Mutating an antibody against a beta-lactamase

The target was beta-lactamase from Dissulfuribacter thermophilus, possibly a single domain of it: MFGLGVSQDYAKAAYWYQKAAEKEDPDAMYYLAFMYHLGHGVSQDYAKAFYWYQKAAEKGEPKAMNSLGSMYKLGHGVSQDYAKAVYWYRKAAELGDSWAMYHLGQMYENGQGVPQSYEKAVYWYRKAAELGNKTAKAKLQRDKKKY

The starting antibody Fv, with heavy and light chains each numbered sequentially: VH: EVKLEESGGGLVQPGGSMKLSCAASGFFISEYDIDWVRQSPEKGLEWVAEIIPEDDSVAIHYAESVKGRFTVSRDDSKSSVYLQMNSLRAEDTGIYYCSGNSYRYWGQGTLVTVSA VL: QVVLTQSPGIMSASPGEKVTITCSASSSVEWMYWFQQKPGTSPKLWIYSTSKLASGVPARFRGSGSGTSYSLTISRMEAEDAATYYCQQDDIYPETFGGGTKLEIK

Backbone model:
């Protein structure tokens, strides 16, 4: 029973977010992009996901900036570009997005778009952990000796 | 607009099994960590299990009291996390909550009663 | 596992009174979390990472501490602050909660 209700809710959510996103609501833009990214309520479409994430990020939505960074990192809906990934992750991190802080830490750990630096990676992982990001906390615990 | 909803609770005999669901709306279940927390008058709040997104995978952890008996799983297409509970005991009785984004979102809870 | 011991278990405070609730950890942890719960409702994240207020939490609340000793302070008690408060840690598995402190208004 719940499966049918959840499926209808996704289709209704996609319709509503499309209407609100066309009226430039940044939260609606972000969630519409996320629905295209995962194919929930709409067919998966990385190009549409990228478009709507970009629109939301231009409106200052930090979650969209974080997602846009990930699309550049992975080359989804746009050509892979680590420098642009770092740019968007840093903007979101400076606005307090803890997932962006975590991802920026990964960029430093792997030397992607920035010179490799474990010290800077730990700095950003700890900032994410200070904001309660459990993934960053688990990362610091698991890799304690490495840092 | 973020909502979590637990379901699947009810009455069950000791040794029985039950599966709880945690359905997310307003966000996608793969986006955040999800924790199962239970509450009883005798033990208060007790962490049960969690599922945490990690890069291309997940990390799953269990409280010692449920390890080997409870299993967490996730179905992204249904935006849901599940708690499969086997070999249930009287001390597993309580209200079961799912919580997301490092405890920022909470469902209303579902009651599990394990009684002969 | 890390045992969190809250003190007091129950207390009353008059409007305007300063309230302090303590949480003692059996092993050192880096961060402490606090939850508020009112009867018939789910817990709410109240203070995270020891000292940061969750969204919508009044500025009269303050979290502090380090190592094994943590506290939640209300600078001036309000009637709406009557609730049960739980401390919690998730630095060391398994995650653990304190037993709760029931705060009543006089």
């Amino acid at each position: 029973m719940f499966g049918l209700g959840v499926s209808q809710d996704y289709a209704k959510a996609a319709y509503w977010y499309q209407k609100a996103a066309e009226k430039e609501d940044p939260d609606a833009m972000y969630y519409l992009a996320f629905m295209y990214h995962l194919g929930h309520g709409v067919s998966q479409d990385y190009a549409k996901a990228f478009y709507w994430y970009q629109k939301a990020a231009e409106k200052g939505e930090p979650k969209a900036m974080n997602s846009l960074g990930s699309m550049y990192k992975l080359g989804h809906g746009v050509s892979q570009d680590y420098a642009k990934a770092v740019y968007w992750y840093r903007k979101a991190a400076e606005l307090g997005d803890s997932w962006a802080m975590y991802h920026l830490g990964q960029m430093y750990e792997n030397g992607q778009g920035v010179p490799q630096s474990y010290e800077k990676a730990v700095y950003w992982y700890r900032k994410a952990a200070e904001l309660g990001n459990k993934t960053a906390k688990a990362k610091l615990q698991r890799d304690k000796k490495k840092y | 607009e973020v909502k979590l909803e637990e379901s699947g609770g009810g009455l069950v005999q000791p040794g029985g099994s039950m599966k709880l669901s945690c359905a997310a709306s307003g966000f996608f279940i793969s986006e955040y960590d999800i924790d199962w927390v239970r509450q009883s008058p005798e033990k208060g709040l007790e962490w049960v299990a969690e599922i945490i997104p990690e890069d291309d995978s997940v990390a799953i952890h269990y409280a010692e009291s449920v390890k080997g008996r409870f299993t967490v799983s996730r179905d992204d297409s249904k935006s849901s996390v599940y708690l499969q509970m086997n070999s249930l005991r009287a001390e597993d009785t309580g209200i079961y909550y799912c919580s997301g984004n490092s405890y920022r979102y909470w469902g209303q809870g579902t009651l599990v009663t394990v009684s002969a | 596992q890390v045992v969190l011991t809250q003190s007091p278990g129950i207390m009353s405070a008059s409007p305007g009174e300063k309230v302090t609730i303590t949480c003692s950890a059996s092993s050192s942890v880096e961060w402490m979390y606090w939850f508020q719960q009112k009867p018939g409702t789910s817990p709410k994240l109240w203070i995270y990472s020891t000292s940061k207020l969750a969204s919508g939490v009044p500025a009269r609340f303050r979290g502090s501490g380090s190592g094994t000793s943590y506290s939640l302070t209300i600078s001036r008690m309000e009637a709406e602050d009557a609730a049960t408060y739980y401390c919690q840690q998730d630095d060391i598995y398994p995650e653990t909660f304190g037993g709760g402190t029931k705060l009543e208004i006089k």

All structures and binding outcomes described here were computed rather than measured.

The first variant, heavy Y32R + heavy D33N + light W31A, was predicted to impair binding, and it could not be placed reliably on the target. Heavy Y32 had rested against target W99, heavy D33 against target K134, and light W31 across target A129, E130 and K137. Removing two aromatic rings and a negative charge offered several possible causes, so the starting design remained the baseline.

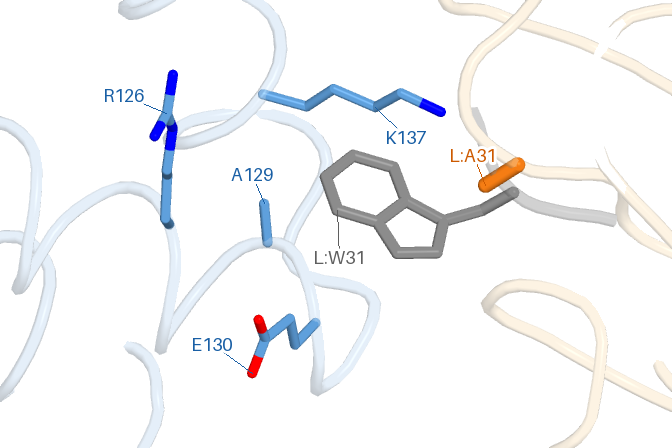
Light W31A near target R126, A129, E130 and K137, with the old side chain gray, the new one orange and target residues blue. Only one of the repeated predictions is pictured each time, with dashes for its possible hydrogen bonds; the text counts only contacts that most of the models share.

Light Y48F + light D91Y left predicted binding about the same. Framework position 48 still lay against target L131 without its hydroxyl. In light CDR3, tyrosine gave up the aspartate's salt bridge to target K137 but kept a backbone hydrogen bond to target Q141. That bridge seemed dispensable, perhaps because light D90 also paired with the lysine. Neither mutation was kept.

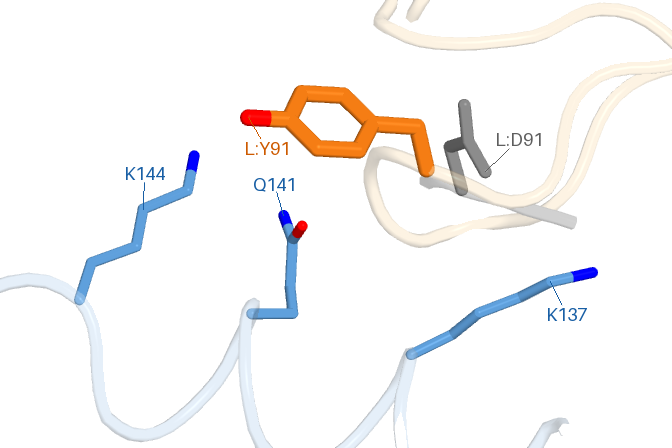
Light D91Y beside target K137, Q141 and K144.

Heavy P53I + light Y33E + light K52N was predicted to improve binding and became the baseline. In heavy CDR2, isoleucine preserved the proline's contact with target W99 and backbone hydrogen bond to target T135. Light E33 turned a hydrogen bond with target K137 into a salt bridge, while light D91 lost its own. Light N52 traded contact with target E130 and L131 for a hydrogen bond to the E130 backbone. The new charge pair was a plausible contributor, though it was not tested alone.

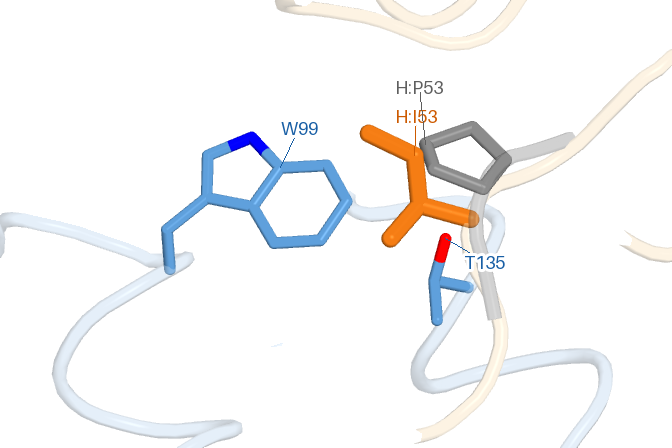
Heavy P53I with target W99 and T135.

Next came heavy E31A + light W31L + light D91S, which was predicted to impair binding severely. No dependable complex emerged. Heavy E31 had touched target F34, and light D91 had bonded to target Q141 through its backbone. Suspicion again fell on light W31, since leucine could hardly cover the same stretch of target helix as tryptophan. The baseline stood.

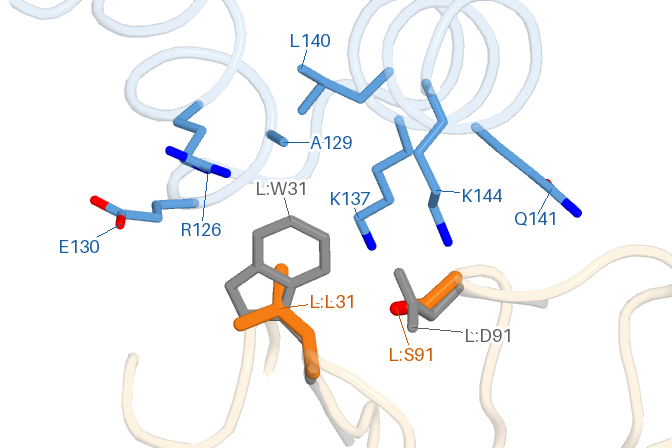
Light W31L + light D91S amid target R126, A129, E130, K137, L140, Q141 and K144.

Heavy E50D + light S49H was also predicted to impair binding sharply, left the pose uncertain and was discarded. Heavy E50 had formed a salt bridge with target K134, which the shorter aspartate might have struggled to reach. In light CDR2, S49 had hydrogen-bonded to the backbone of target A129, E130 and G132, a close fit that probably left little room for a histidine ring.

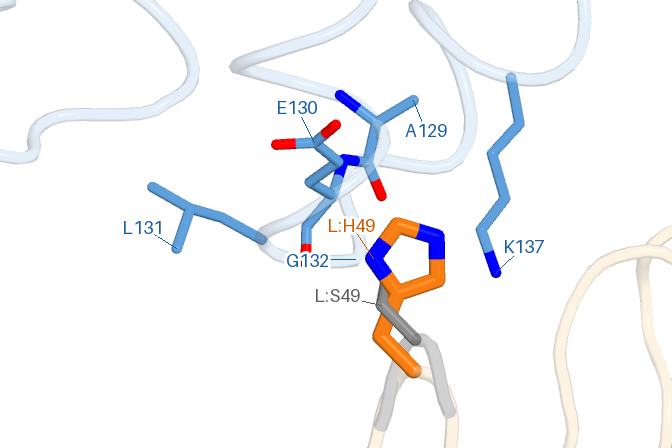
Light S49H facing target A129, E130, L131, G132 and K137.

With heavy F28L + light S49I, the prediction was a large impairment of binding, again without a trustworthy pose, and both were dropped. In heavy CDR1, F28 had nestled against target F34, M35 and H40, and leucine offered less reach. Isoleucine at light 49 put branched bulk where a small polar residue had met the target backbone. Either could have been responsible.

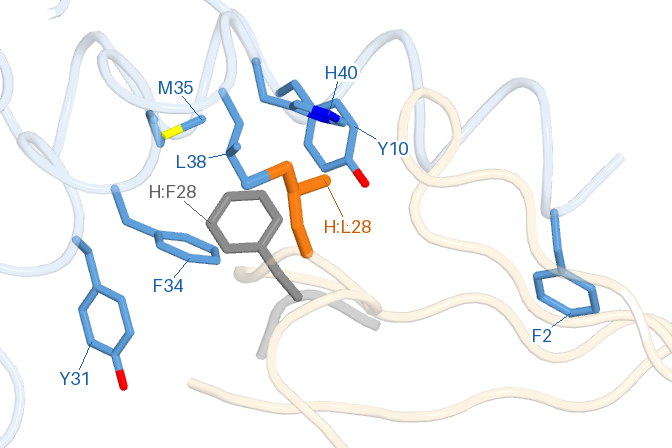
Heavy F28L among target F2, Y10, Y31, F34, M35, L38 and H40.

Heavy E54S + light I92V made little difference to predicted binding, so the baseline stayed. Serine at heavy 54 lost the salt bridge to target R142 and found no lasting replacement. Light 92 only grazed target Q141 with either side chain. Here was another charge pair that the interface could apparently spare.

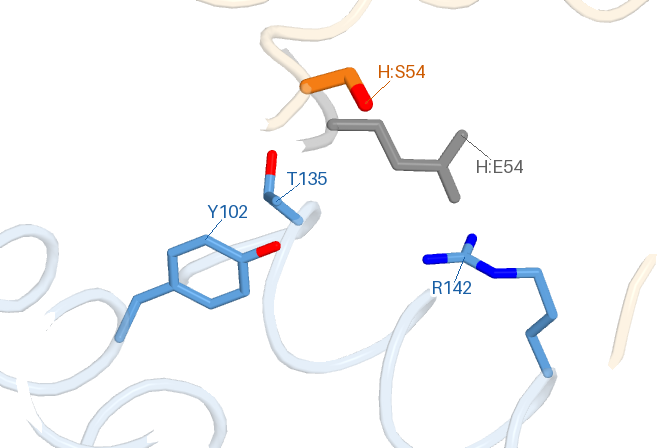
Heavy E54S near target Y102, T135 and R142.

Light Y48F + light Y93L was predicted to improve binding, and both were carried forward. Phenylalanine lay against target L131 as tyrosine had, a reasonable match for a nonpolar neighbor. Position 93, in light CDR3, had no steady hold on the target before or after. The contacts did not explain the gain, and light Y48F had already appeared in a neutral variant.

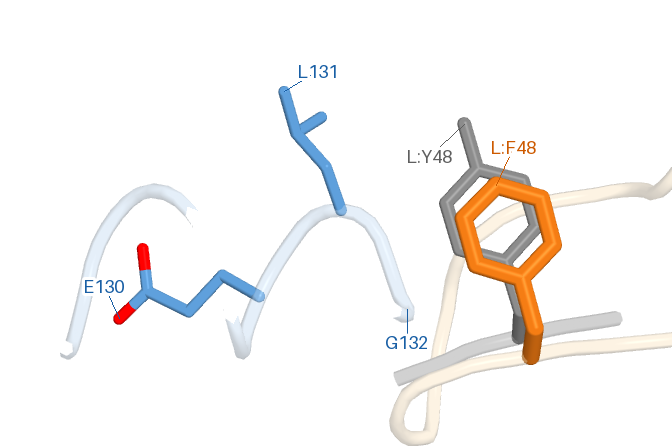
Light Y48F beside target E130, L131 and G132.

For heavy F28P + light E33Y, binding was predicted to be greatly impaired, and the pair was set aside. Heavy F28 had by now spanned target Y31, F34, M35 and H40, whereas proline reached only F34. Restoring tyrosine at light 33 reduced the salt bridge with target K137 to a hydrogen bond. Light D91 recovered its bridge to that lysine, but this evidently could not offset the losses.

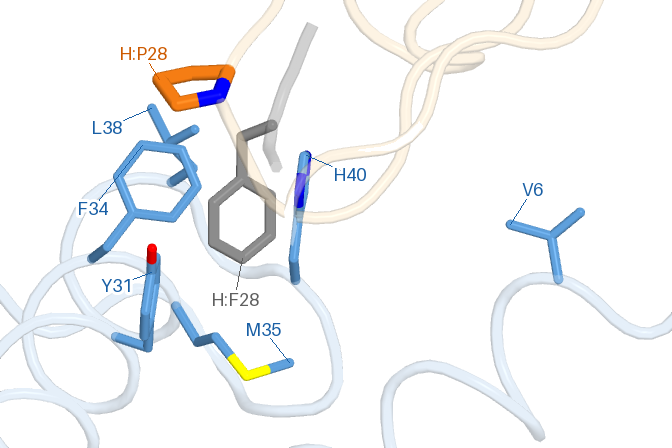
Heavy F28P with target V6, Y31, F34, M35, L38 and H40.

Heavy D35Y + light W31V was predicted to impair binding heavily, with no credible placement on the target, and was not kept. Tyrosine replaced a salt bridge to target K134 with a bulky neutral ring, and valine removed the broad surface that had covered target A129 and K137. Alanine, leucine and valine at light 31 had now all accompanied a lost pose, although always alongside other mutations.

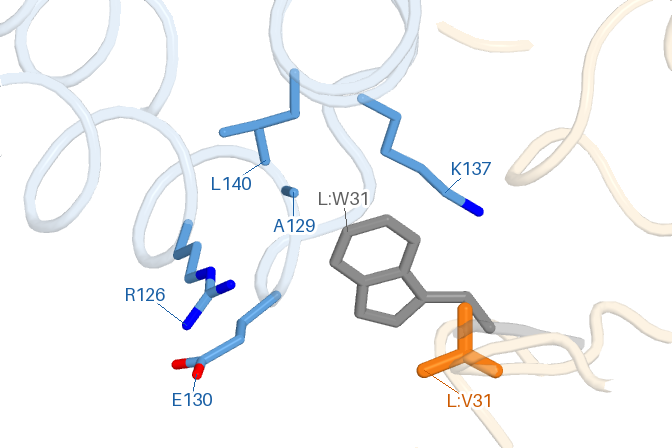
Light W31V near target R126, A129, E130, K137 and L140.

The variant heavy G26L + light D91Q was predicted to improve binding and took over as the baseline. In heavy CDR1, glycine had merely brushed target Y31, while leucine settled against both Y17 and Y31, plausibly burying more aromatic surface. Light Q91 turned a glancing contact with target Q141 into a fuller one and added a backbone hydrogen bond to target R142. Elsewhere, heavy E50 gained a salt bridge to that arginine, while heavy F28 lost touch with target M35 and H40.

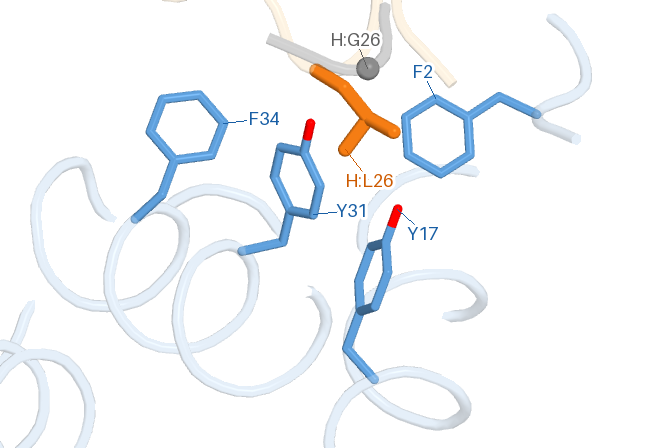
Heavy G26L with target F2, Y17, Y31 and F34, the old binder laid onto the new pose.

Heavy F27Y + heavy I53V was predicted to impair binding, leaving the baseline in place. Heavy 27 skimmed target F34 with or without the hydroxyl. The clearer change was at heavy 53, where isoleucine had leaned on target W99 and T135 but valine scarcely reached W99. One carbon may have mattered here, though the bridge from heavy E50 to target R142 also disappeared.

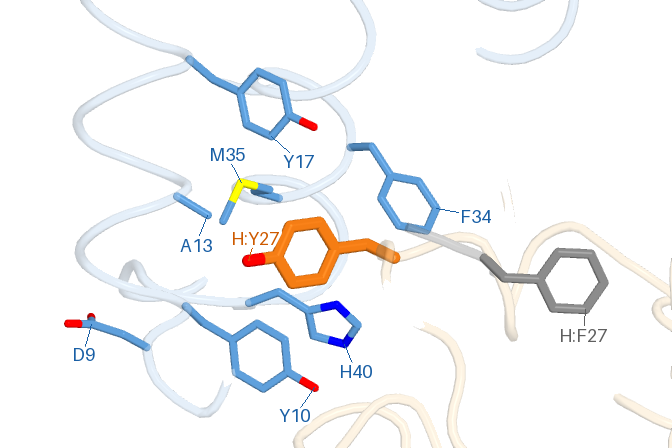
Heavy F27Y among target D9, Y10, A13, Y17, F34, M35 and H40.

Restoring two starting residues, heavy I53P + light Q91D, was likewise predicted to impair binding, and the baseline was retained. Proline kept contact with target W99 but lost T135. Aspartate only grazed target K137 and Q141, and the backbone bond to target R142 was gone. This supported the earlier mutations as a pair without separating their contributions.

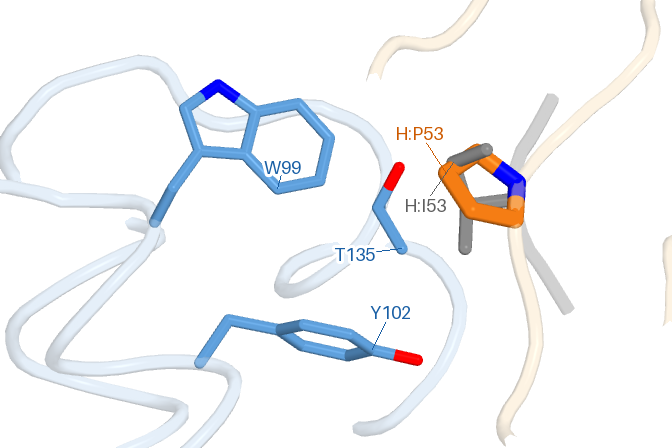
Heavy I53P beside target W99, Y102 and T135.

Heavy S102P + light L93V impaired predicted binding and was dropped. In heavy CDR3, serine had hydrogen-bonded to the backbone of target G132 and K134. Proline, with neither a hydroxyl nor a backbone NH, still touched K134 but lost those bonds. Light L93 had come to rest on target R142, a contact valine did not sustain. The whole pose shifted too, which made the cause harder to locate.

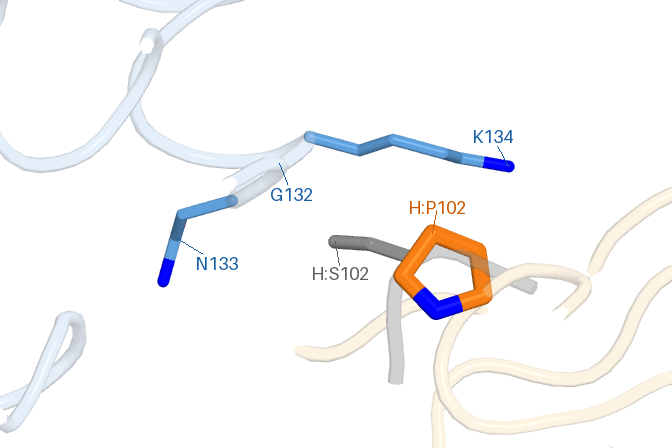
Heavy S102P next to target G132, N133 and K134.

Heavy N101I + heavy S102Y was predicted to impair binding as well. Isoleucine forfeited the asparagine's hydrogen bond to target W99. Tyrosine bonded to target W99 and N133 and lay along G132 through K134, but it lacked the serine's bonds to the target backbone. Those may have been worth more than the added surface. The baseline kept both original residues.

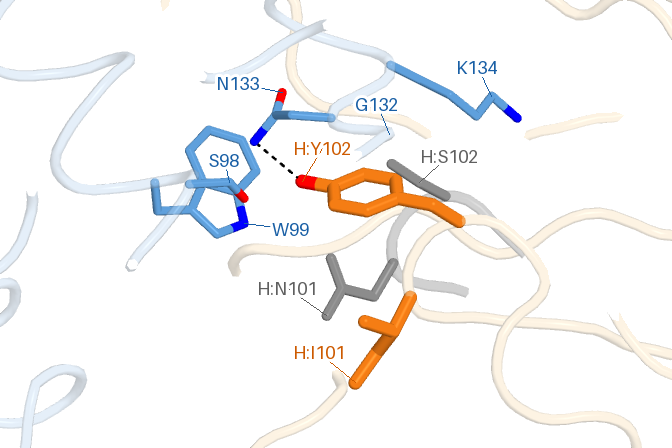
Heavy N101I + heavy S102Y with target S98, W99, G132, N133 and K134.

Heavy F28M + heavy I52L was predicted to improve binding and formed the new baseline. Phenylalanine had been touching only target F34, whereas methionine reached F34, H37 and L38. Its long, flexible chain may have followed this surface in a way leucine and proline could not. Heavy L52 actually loosened the contacts with target K134 and T135, but heavy D33 gained contact with target W99 and a hydrogen bond to T135, so rearrangement may also have helped.

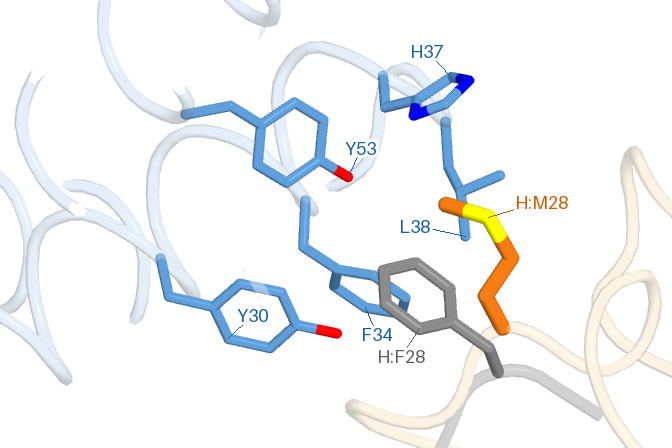
Heavy F28M against target Y30, F34, H37, L38 and Y53.

Under heavy L52N + heavy D55Q, predicted binding hardly moved. Heavy N52 gained a hydrogen bond to target T135 as heavy D33 lost one. Glutamine surrendered the aspartate's salt bridge with target K73 and hydrogen bond to target N110, but neighboring heavy D56 picked up the lysine. These exchanges seemed to cancel, and neither mutation was kept.

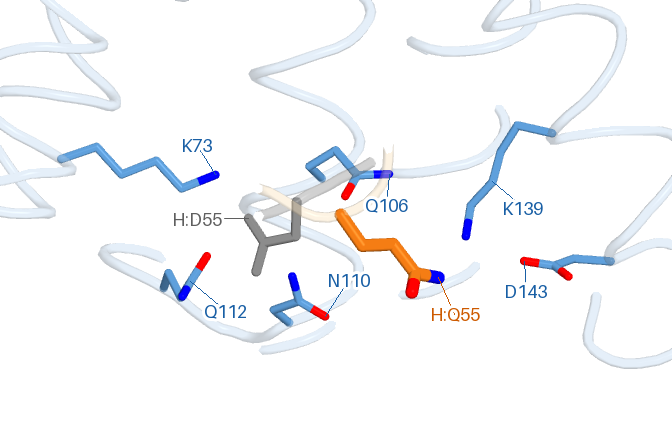
Heavy D55Q near target K73, Q106, N110, Q112, K139 and D143.

The best design overall therefore carried heavy G26L + F28M + I52L + P53I and light Y33E + Y48F + K52N + D91Q + Y93L. It had a confidently modelled interface and was predicted to improve binding greatly over the start.

Its sequence was: VH: EVKLEESGGGLVQPGGSMKLSCAASLFMISEYDIDWVRQSPEKGLEWVAEILIEDDSVAIHYAESVKGRFTVSRDDSKSSVYLQMNSLRAEDTGIYYCSGNSYRYWGQGTLVTVSA VL: QVVLTQSPGIMSASPGEKVTITCSASSSVEWMEWFQQKPGTSPKLWIFSTSNLASGVPARFRGSGSGTSYSLTISRMEAEDAATYYCQQDQILPETFGGGTKLEIK

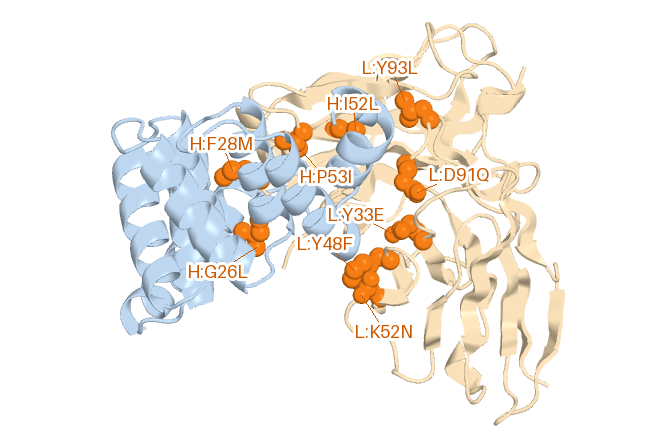
The whole final complex, with the target pale blue, the binder pale orange and side chains that differ from the start as orange spheres.

What did this target want from a binder? Because the mutations came in groups, each positional lesson remained an inference. The predictions favored acidic partners for two target lysines: heavy D35, heavy E50 and light E95 for K134, and light E33 and D90 for K137. They also favored nonpolar cover, with heavy L26 on target Y17 and Y31, heavy M28 on target F34, H37 and L38, and heavy I53 on target W99. Light W31 supplied a broad ring over target A129, E130 and K137, and light Q91 a neutral polar side chain against target Q141. Small hydrogen-bonding residues, light S49 and heavy S102, suited the target backbone around G132.

The predictions argued against enlarging those serines, shrinking light W31 or heavy I53, putting proline at heavy 28 or 102, and disturbing the acids around target K134. Salt bridges from heavy 54, heavy 55 and light 91 appeared more expendable than close fit and backbone hydrogen bonds at the heart of the interface.